Side-chain replacements in a minibinder against an Acetobacteraceae host attachment protein

The target was a host attachment protein from Acetobacteraceae, or possibly one domain of it: MPKKRPVVWVAIADGEHARVVAPTAVRHQFATRIAIDSVTAHKRAAELGGDRPGRVFESATTARHAVVPKNDPHELAKRKFVSEVARTLNEHAQQNAFDRLVLVAPSRTLHDLREELGPQAAAKVVGMVAKDLTGVKDNELPPHLAEWWVPPPGEFP

The starting design was an 87-residue minibinder: MKEYEEMTKEERSKYVVEILDYMMDRYEKLGREENAMMAYYLQMNEMFNLVEENSKAFDVLSELFDKIPTASLKTLIKLRDKLKAAL

Folding the sequences together gives this model.
């Protein structure tokens, strides 16, 4: 059987937006394959914020840490969104939709994604870039990823 | 510079060698650092745009792609040389 060209995905995420891009056959061009937004996470944060008790159980067990939640509903919604991004990547890894995965996200989001990736997706992660590039259009990505940049022919250092 | 589809086979082969040497030079300095690994995979993606499918070069590049996260430097150097010879 002829060998198939390997597929590399670049997942670009923060706590509110995520998308997967892949390089195309055009030099230094990416195209979006999957787009995810925070609508569900934002809606759940609003619903949870109204019902969340701050000091429901002031028992003697761990009073200093147990009595006050450390995160607000907005931070919980961001964490839930990152969990949804990880779930999406896990599903596609199980379907062999990509062969290698690069993660591009702020450091906290990278940490949270790594905790949530299943073994199939995690085994395909080959790079991490600690940047928030969710607001950068696909055609503007190359200057932000300069360390991966391929010089034009004859212009190599 | 030309779009890939406007390049001759000789021009494509030369550019593949330039990318490959650049990638391997960085690999010898940086190894498997996370930012560097991203660069290697994107650099190999550009080489895949330049080599002919179903060629020996394509097969060798595919092996390099598969092995770069785990193989020894010696093995990767052998694959680099093999790829150059297949162009």
């Amino acid at each position: 059987m002829p060998k198939k060209r390997p597929v590399v995905w670049v997942a670009i995420a923060d706590g509110e937006h995520a998308r997967v891009v892949a390089p195309t056959a055009v030099r230094h061009q990416f195209a979006t394959r999957i787009a995810i937004d925070s609508v569900t996470a934002h809606k759940r944060a609003a619903e949870l914020g109204g019902d969340r008790p701050g000091r429901v159980f002031e028992s003697a067990t761990t009073a200093r840490h147990a009595v006050v939640p450390k995160n607000d509903p907005h931070e919980l919604a961001k964490r839930k969104f990152v969990s949804e991004v990880a779930r999406t990547l896990n599903e596609h890894a199980q379907q062999n939709a990509f062969d290698r995965l690069v993660l591009v996200a702020p450091s906290r989001t990278l940490h949270d994604l790594r905790e949530e990736l299943g073994p199939q997706a995690a085994a395909k992660v080959v790079g991490m870039v600690a940047k928030d590039l969710t607001g950068v259009k696909d055609n503007e990505l190359p200057p932000h990823l300069a360390e991966w940049w391929v010089p034009p022919p004859g212009e190599f250092p | 510079m030309k779009e890939y589809e406007e390049m001759t086979k000789e021009e494509r082969s030369k550019y593949v060698v330039e990318i490959l040497d650049y990638m391997m030079d960085r690999y010898e300095k940086l190894g498997r650092e996370e930012n560097a690994m991203m660069a290697y995979y994107l650099q190999m993606n550009e080489m895949f745009n330049l080599v002919e499918e179903n060629s020996k070069a394509f097969d060798v590049l595919s092996e390099l792609f598969d092995k770069i996260p785990t193989a020894s430097l010696k093995t990767l150097i052998k694959l680099r040389d093999k790829l150059k010879a297949a162009l």

The site combined target strand residues, including Val8, Pro23, Arg100 and Met128, with loops around Arg5, Arg27 and Trp148. Binder helix 2 lay across this largely hydrophobic surface, flanked by helix 1 near the target's C-terminal tail and helix 3 near its N-terminus. All structures and binding changes came from computational prediction, not measurement.

It seemed that L42V and E46F, both in helix 2, left predicted affinity lower than at the start. Val42 kept leucine's contact with target Phe30, while Phe46 exchanged target Arg27 for Pro23 and His28. Binder Asn45 also lost its hydrogen bonds to target Arg5, a possible cost that could not be assigned to either replacement alone.

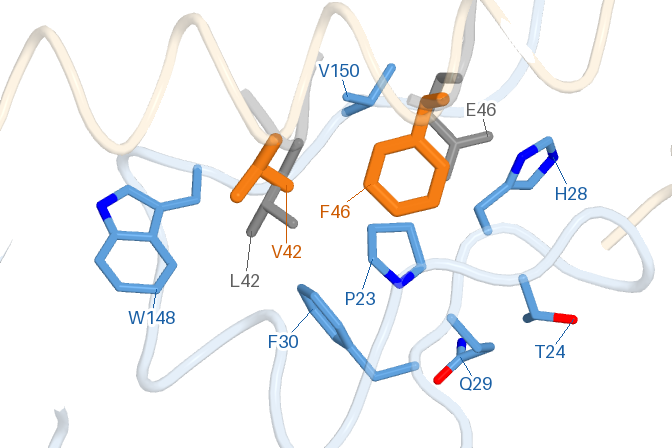
L42V and E46F, with old side chains in gray, new ones in orange and target residues, including Pro23, His28, Phe30 and Val150, in blue. Each close-up shows one of several predicted models, with close polar atoms joined by dashes; some don't hold up in repeat predictions, and the text doesn't count them.

With L42D in place, the binder was predicted to underperform the running best, still the starting design. Asp42 touched target Trp149 instead of Phe30. Putting a carboxylate among aromatic rings probably cost hydration without supplying a compensating charge.

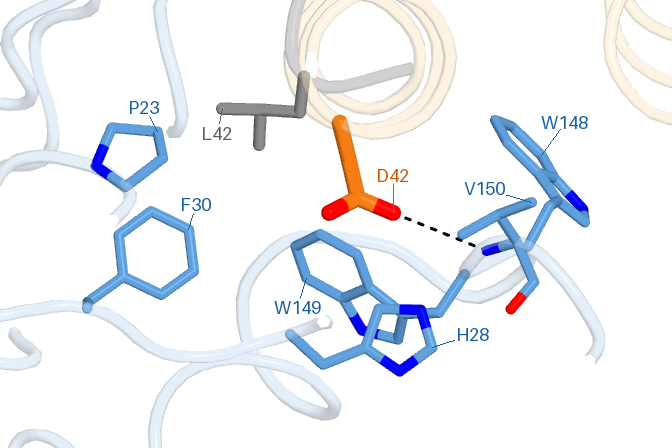
L42D near target Phe30, Trp148 and Trp149.

The E34F variant was set against the running best, and its modelled binding was about the same. In helix 2, Glu34 had rested on target Met128, and Phe34 also reached Val126 and Gly127. The wider contact brought no evident benefit, so glutamate stayed.

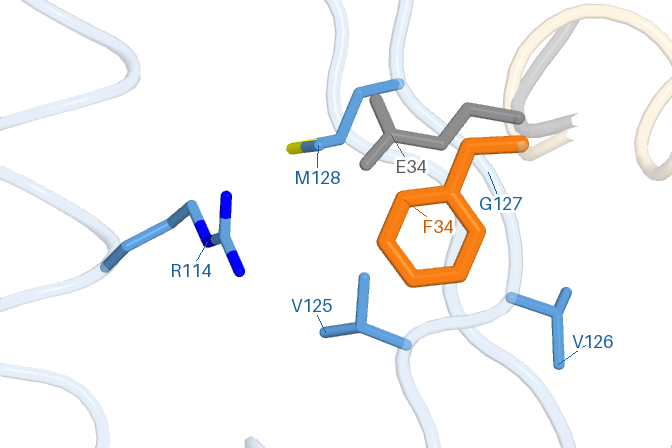
E34F beside target Val126, Gly127 and Met128.

Together, A39G and Q43Y in helix 2 appeared to raise predicted affinity. Gln43 had simply lain against target Val150, whereas Tyr43 contacted both Trp149 and Val150 and hydrogen-bonded to the Val150 backbone. Gly39 largely gave up alanine's contact with target Trp148, and binder Glu34 gained a main-chain hydrogen bond with target Met128. Tyrosine plausibly suited a nonpolar loop with exposed backbone groups, although its effect was not isolated. Both replacements were carried forward.

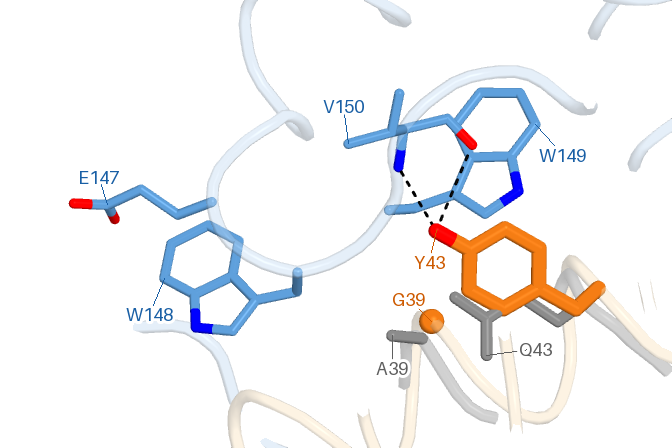
A39G and Q43Y along target Glu147 to Val150.

With D66Q in helix 3, the binder was expected to fall short of the new running best. There Asp66 formed a salt bridge with target Lys3, whereas neutral Gln66 only grazed target Arg100. Losing the charge may have mattered, even though binder Asp59 took up a bridge to the same lysine.

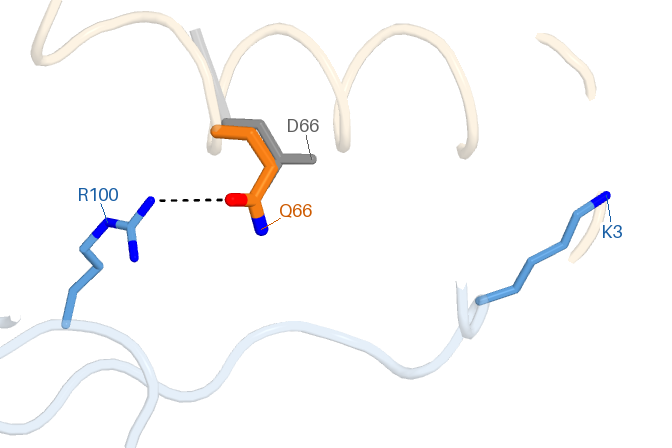
D66Q with target Lys3 and Arg100.

The E34V variant was compared with the running best, and its computed binding was far inferior. Val34 touched target Gly127 and Met128 but lacked the main-chain hydrogen bond to Met128. Valine branches close to the backbone and is poorly suited to helices, so it may have disturbed this end of helix 2.

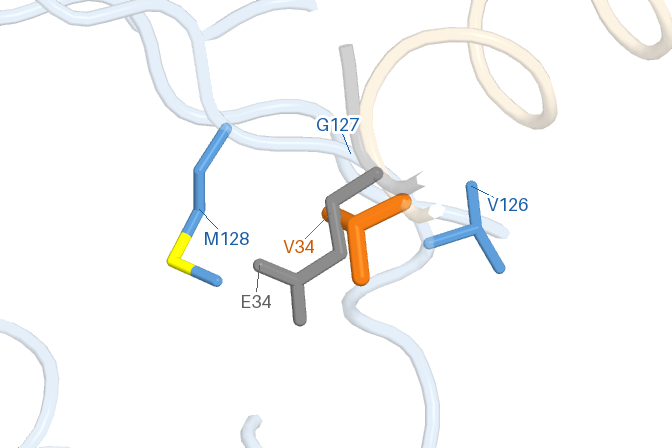
E34V next to target Val126, Gly127 and Met128.

E34Y seemed to leave predicted affinity lower. Tyr34 covered target Val126 to Met128, as phenylalanine had, but the main-chain bond again disappeared. Phenylalanine had been tried in a design with no such bond to lose, which might explain why the similar rings fared differently.

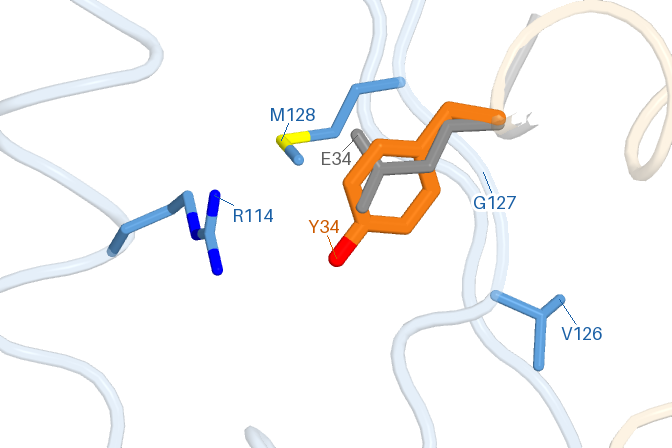
E34Y with target Arg114 and Val126 to Met128.

With L42W and F48E in helix 2, the binder was predicted to underperform the running best by a wide margin. Trp42 retained target Phe30 and Trp149 but lost Pro23. Glu48 kept target Pro6 and formed a salt bridge with Arg100, but gave up the packing against Arg5. The binder also shifted on the target, suggesting that the bulky indole, the lost phenyl ring or both had upset the fit.

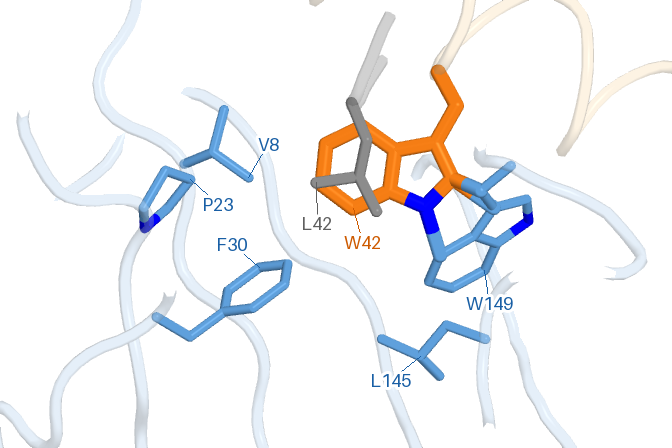
L42W among target Val8, Pro23, Phe30, Leu145 and Trp149.

The Y4E variant was indistinguishable from the running best in modelled binding. Tyr4, in the binder's N-terminal loop, had lain against target Ala25 and Arg27, while Glu4 found no lasting partner. A new hydrogen bond from binder Glu46 to target Trp149 may have offset the loss. Tyrosine was retained.

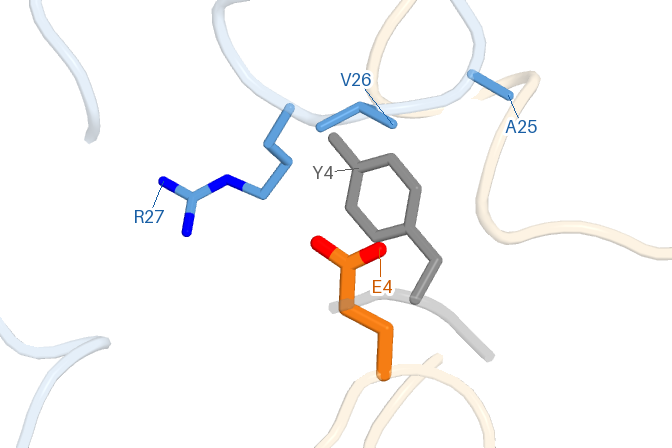
Y4E near target Ala25, Val26 and Arg27.

E46V and N54Y together appeared to lower predicted affinity. In helix 2, Val46 settled on target Val150, replacing glutamate's glancing contacts with His28, Trp149 and Pro152. In the following loop, Tyr54 firmed up a marginal contact with target Pro2. However, binder Met1, Lys2 and Tyr15 lost interactions with target Arg27, which perhaps outweighed the added packing.

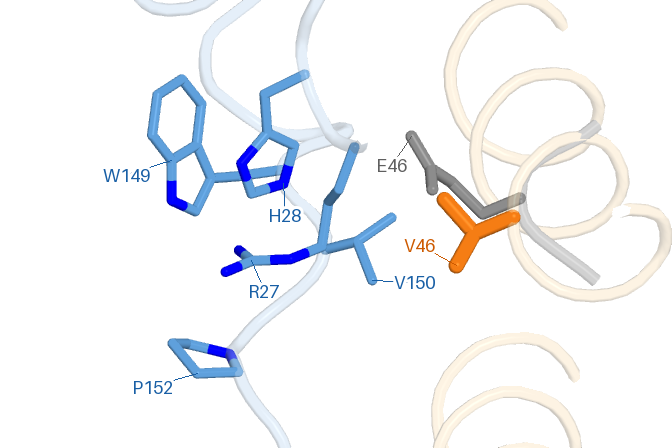
E46V with target Arg27, His28, Trp149 and Val150.

Carrying M1L and E18T, the binder was expected to bind less well than the running best. Leu1 preserved the N-terminal contact with target Arg27, and Thr18 in helix 1 lost only a faint one with target Pro153. These local changes explained little, although the main-chain bond between binder Glu34 and target Met128 also disappeared.

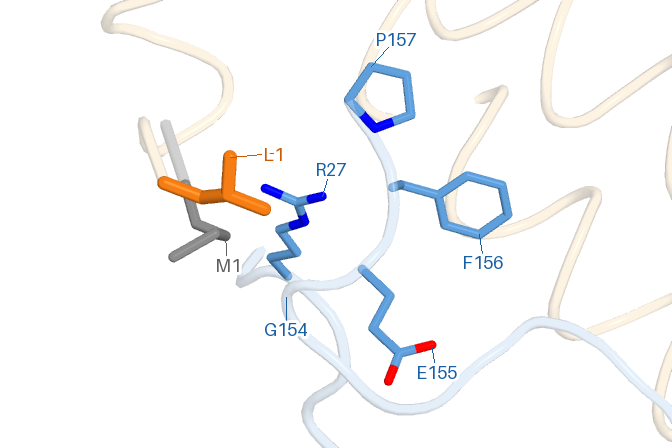
M1L near target Arg27 and Gly154 to Pro157.

The N49F variant was set against the running best, and its computed binding was superior. Asn49 in helix 2 had hydrogen-bonded to target Arg5 and the Thr24 backbone while touching Ala25. Phe49 packed against all three, and binder Tyr4 gained a main-chain bond with target Ala25. A ring lying along arginine's long side chain and the adjacent loop may have been worth more than hydrogen bonds that compete with water. The bond from binder Glu34 to target Met128 was lost here too, so it was evidently not essential. N49F was carried forward.

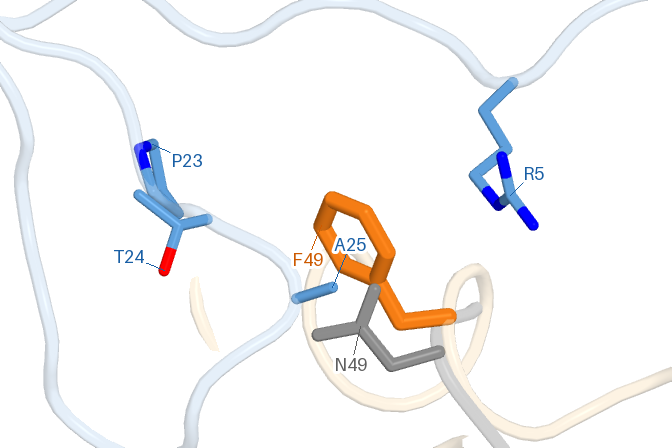
N49F beside target Arg5, Pro23, Thr24 and Ala25.

It seemed that G39W and N45M in helix 2 left predicted affinity where it was. Trp39 spread over target Ala146 to Trp148, a loop that glycine had only brushed, and Met45 added target Arg5 and Pro6 to asparagine's contacts with Val8 and Pro23. Binder Arg26 and Met38 lost hydrogen bonds to the target backbone, possibly cancelling these gains. Neither replacement was kept.

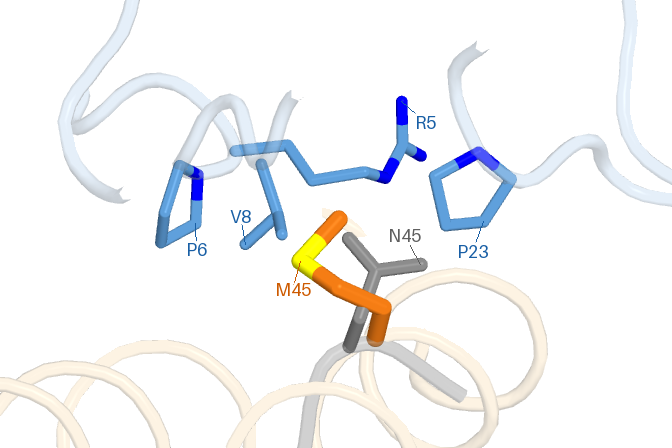
N45M among target Arg5, Pro6, Val8 and Pro23.

With M37S in place, the binder fell far below the running best in predicted binding. Both methionine and serine only skimmed target Val126, so direct contact did not explain the size of the drop. Serine may have supported helix 2 less well, and binder Tyr4 and Asn35 did lose hydrogen bonds to the target backbone.

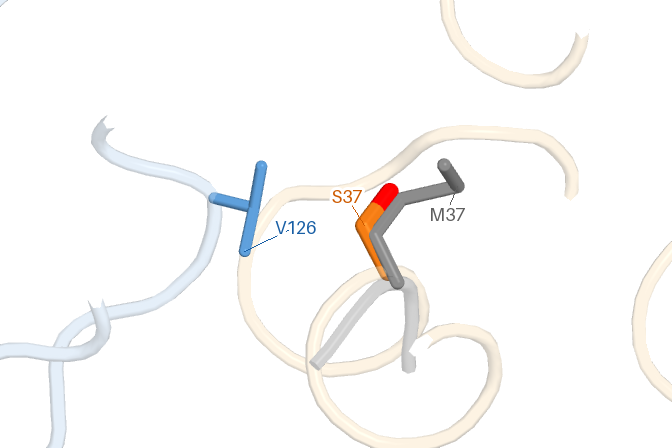
M37S next to target Val126.

The I19L variant proved inferior to the running best in modelled binding. Either isomer in helix 1 contacted target Pro152, and the only interaction lost was between binder Met1 and target Arg27. The contacts offered no clear explanation.

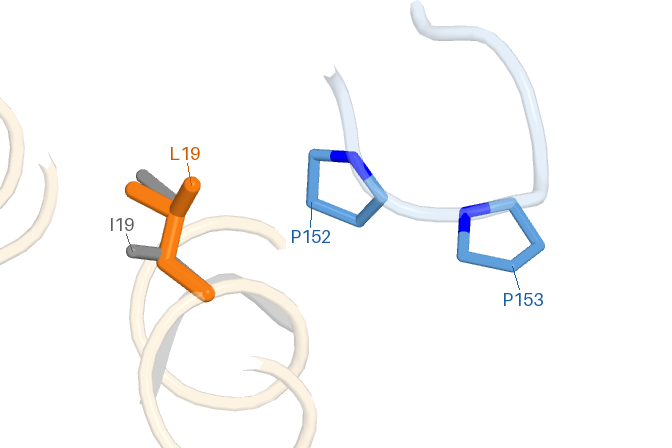
I19L beside target Pro152 and Pro153.

R26D and N35Y appeared to leave predicted affinity much lower. Arg26 in helix 1 had hydrogen-bonded to the backbone of target Glu147, whereas the shorter, acidic Asp26 made no stable contact. Tyr35 in helix 2 stayed against target Trp148 but lost asparagine's bond to the Met128 backbone. Each replacement removed a plausible polar anchor, and their effects could not be separated.

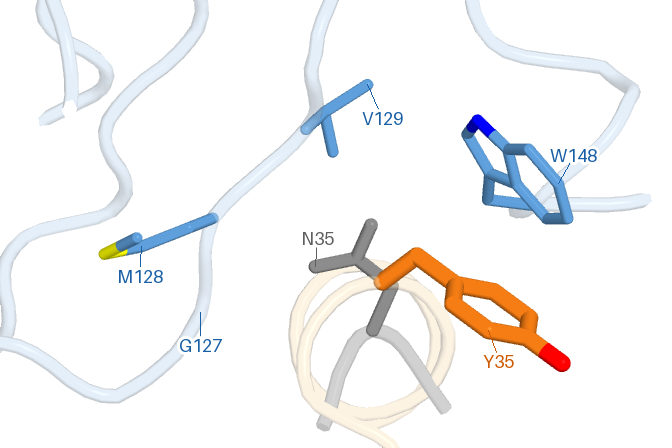
N35Y with target Gly127, Met128, Val129 and Trp148.

With K82E in helix 4, the binder was predicted to match the running best. Neither side chain engaged the target, which probably explained why reversing the charge mattered so little. Lysine was retained.

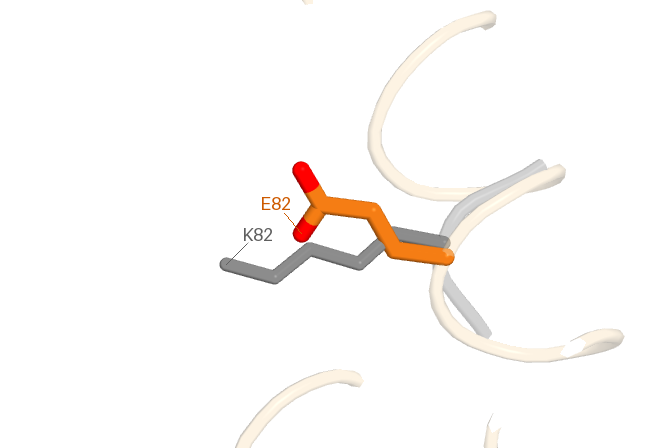
K82E, with no target residue near enough to be drawn.

The N35W variant was weighed against the running best, and its computed binding was far inferior. Trp35 kept neither asparagine's hydrogen bond to target Met128 nor its contact with Trp148. The binder moved, its Tyr22 gaining contacts along target Trp148 to Val150 as its Tyr4 left target Ala25. Together with the variant containing Tyr35, this suggested that the position needed a compact hydrogen-bonding side chain.

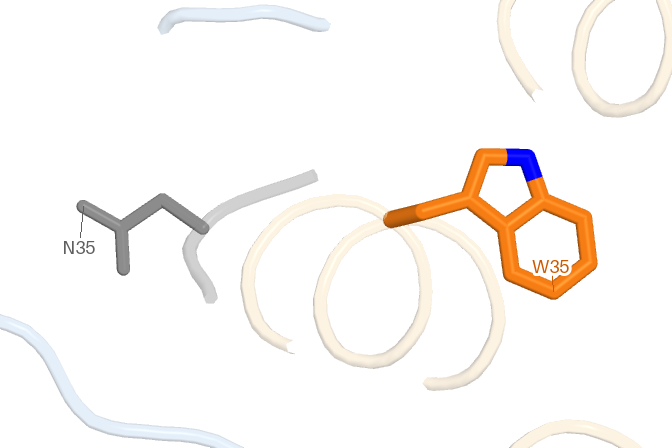
N35W, with the old binder laid onto the new pose and no target residue near enough to be drawn.

The best design overall carried A39G, Q43Y and N49F. It had a confidently modelled interface and was predicted to bind far better than the starting design.

Its sequence was: MKEYEEMTKEERSKYVVEILDYMMDRYEKLGREENAMMGYYLYMNEMFFLVEENSKAFDVLSELFDKIPTASLKTLIKLRDKLKAAL

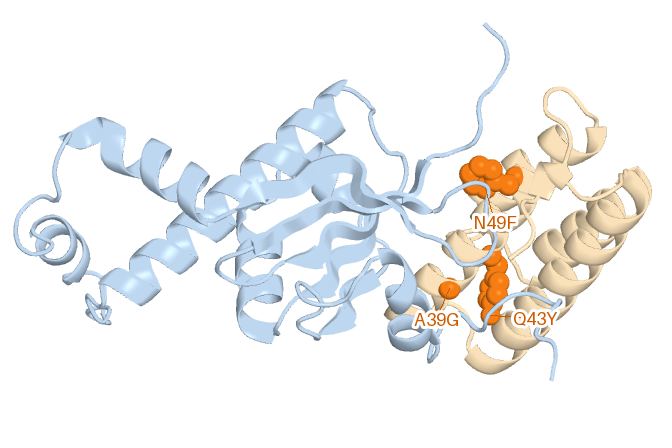
The whole final complex, with the target in pale blue, the binder in pale orange and side chains differing from the start as orange spheres.

The predictions favored an interface carried by binder helix 2, with aromatic rings against the target's loops: Phe49 at target Arg5, Thr24 and Ala25, and Tyr43, introduced with Gly39, at target Trp149 and Val150. They also favored a medium-sized hydrophobic side chain at binder position 42 and a small polar one at position 35, able to reach the target Met128 backbone. Binder Met38, Tyr41, Phe48, Phe58 and Phe65 supplied further packing, though none was varied alone. At the margins, the predictions supported keeping binder Ile19, Glu34, Met37 and Asp66 and, on the weaker evidence of paired replacements, Arg26 and Glu46.

The clearest choices to avoid in the binder were aspartate at position 42, large rings at 35, valine or tyrosine at 34 and serine at 37. Extra contact alone did not reliably improve predicted binding, and added bulk appeared most useful where it complemented the target's loops without displacing the binder.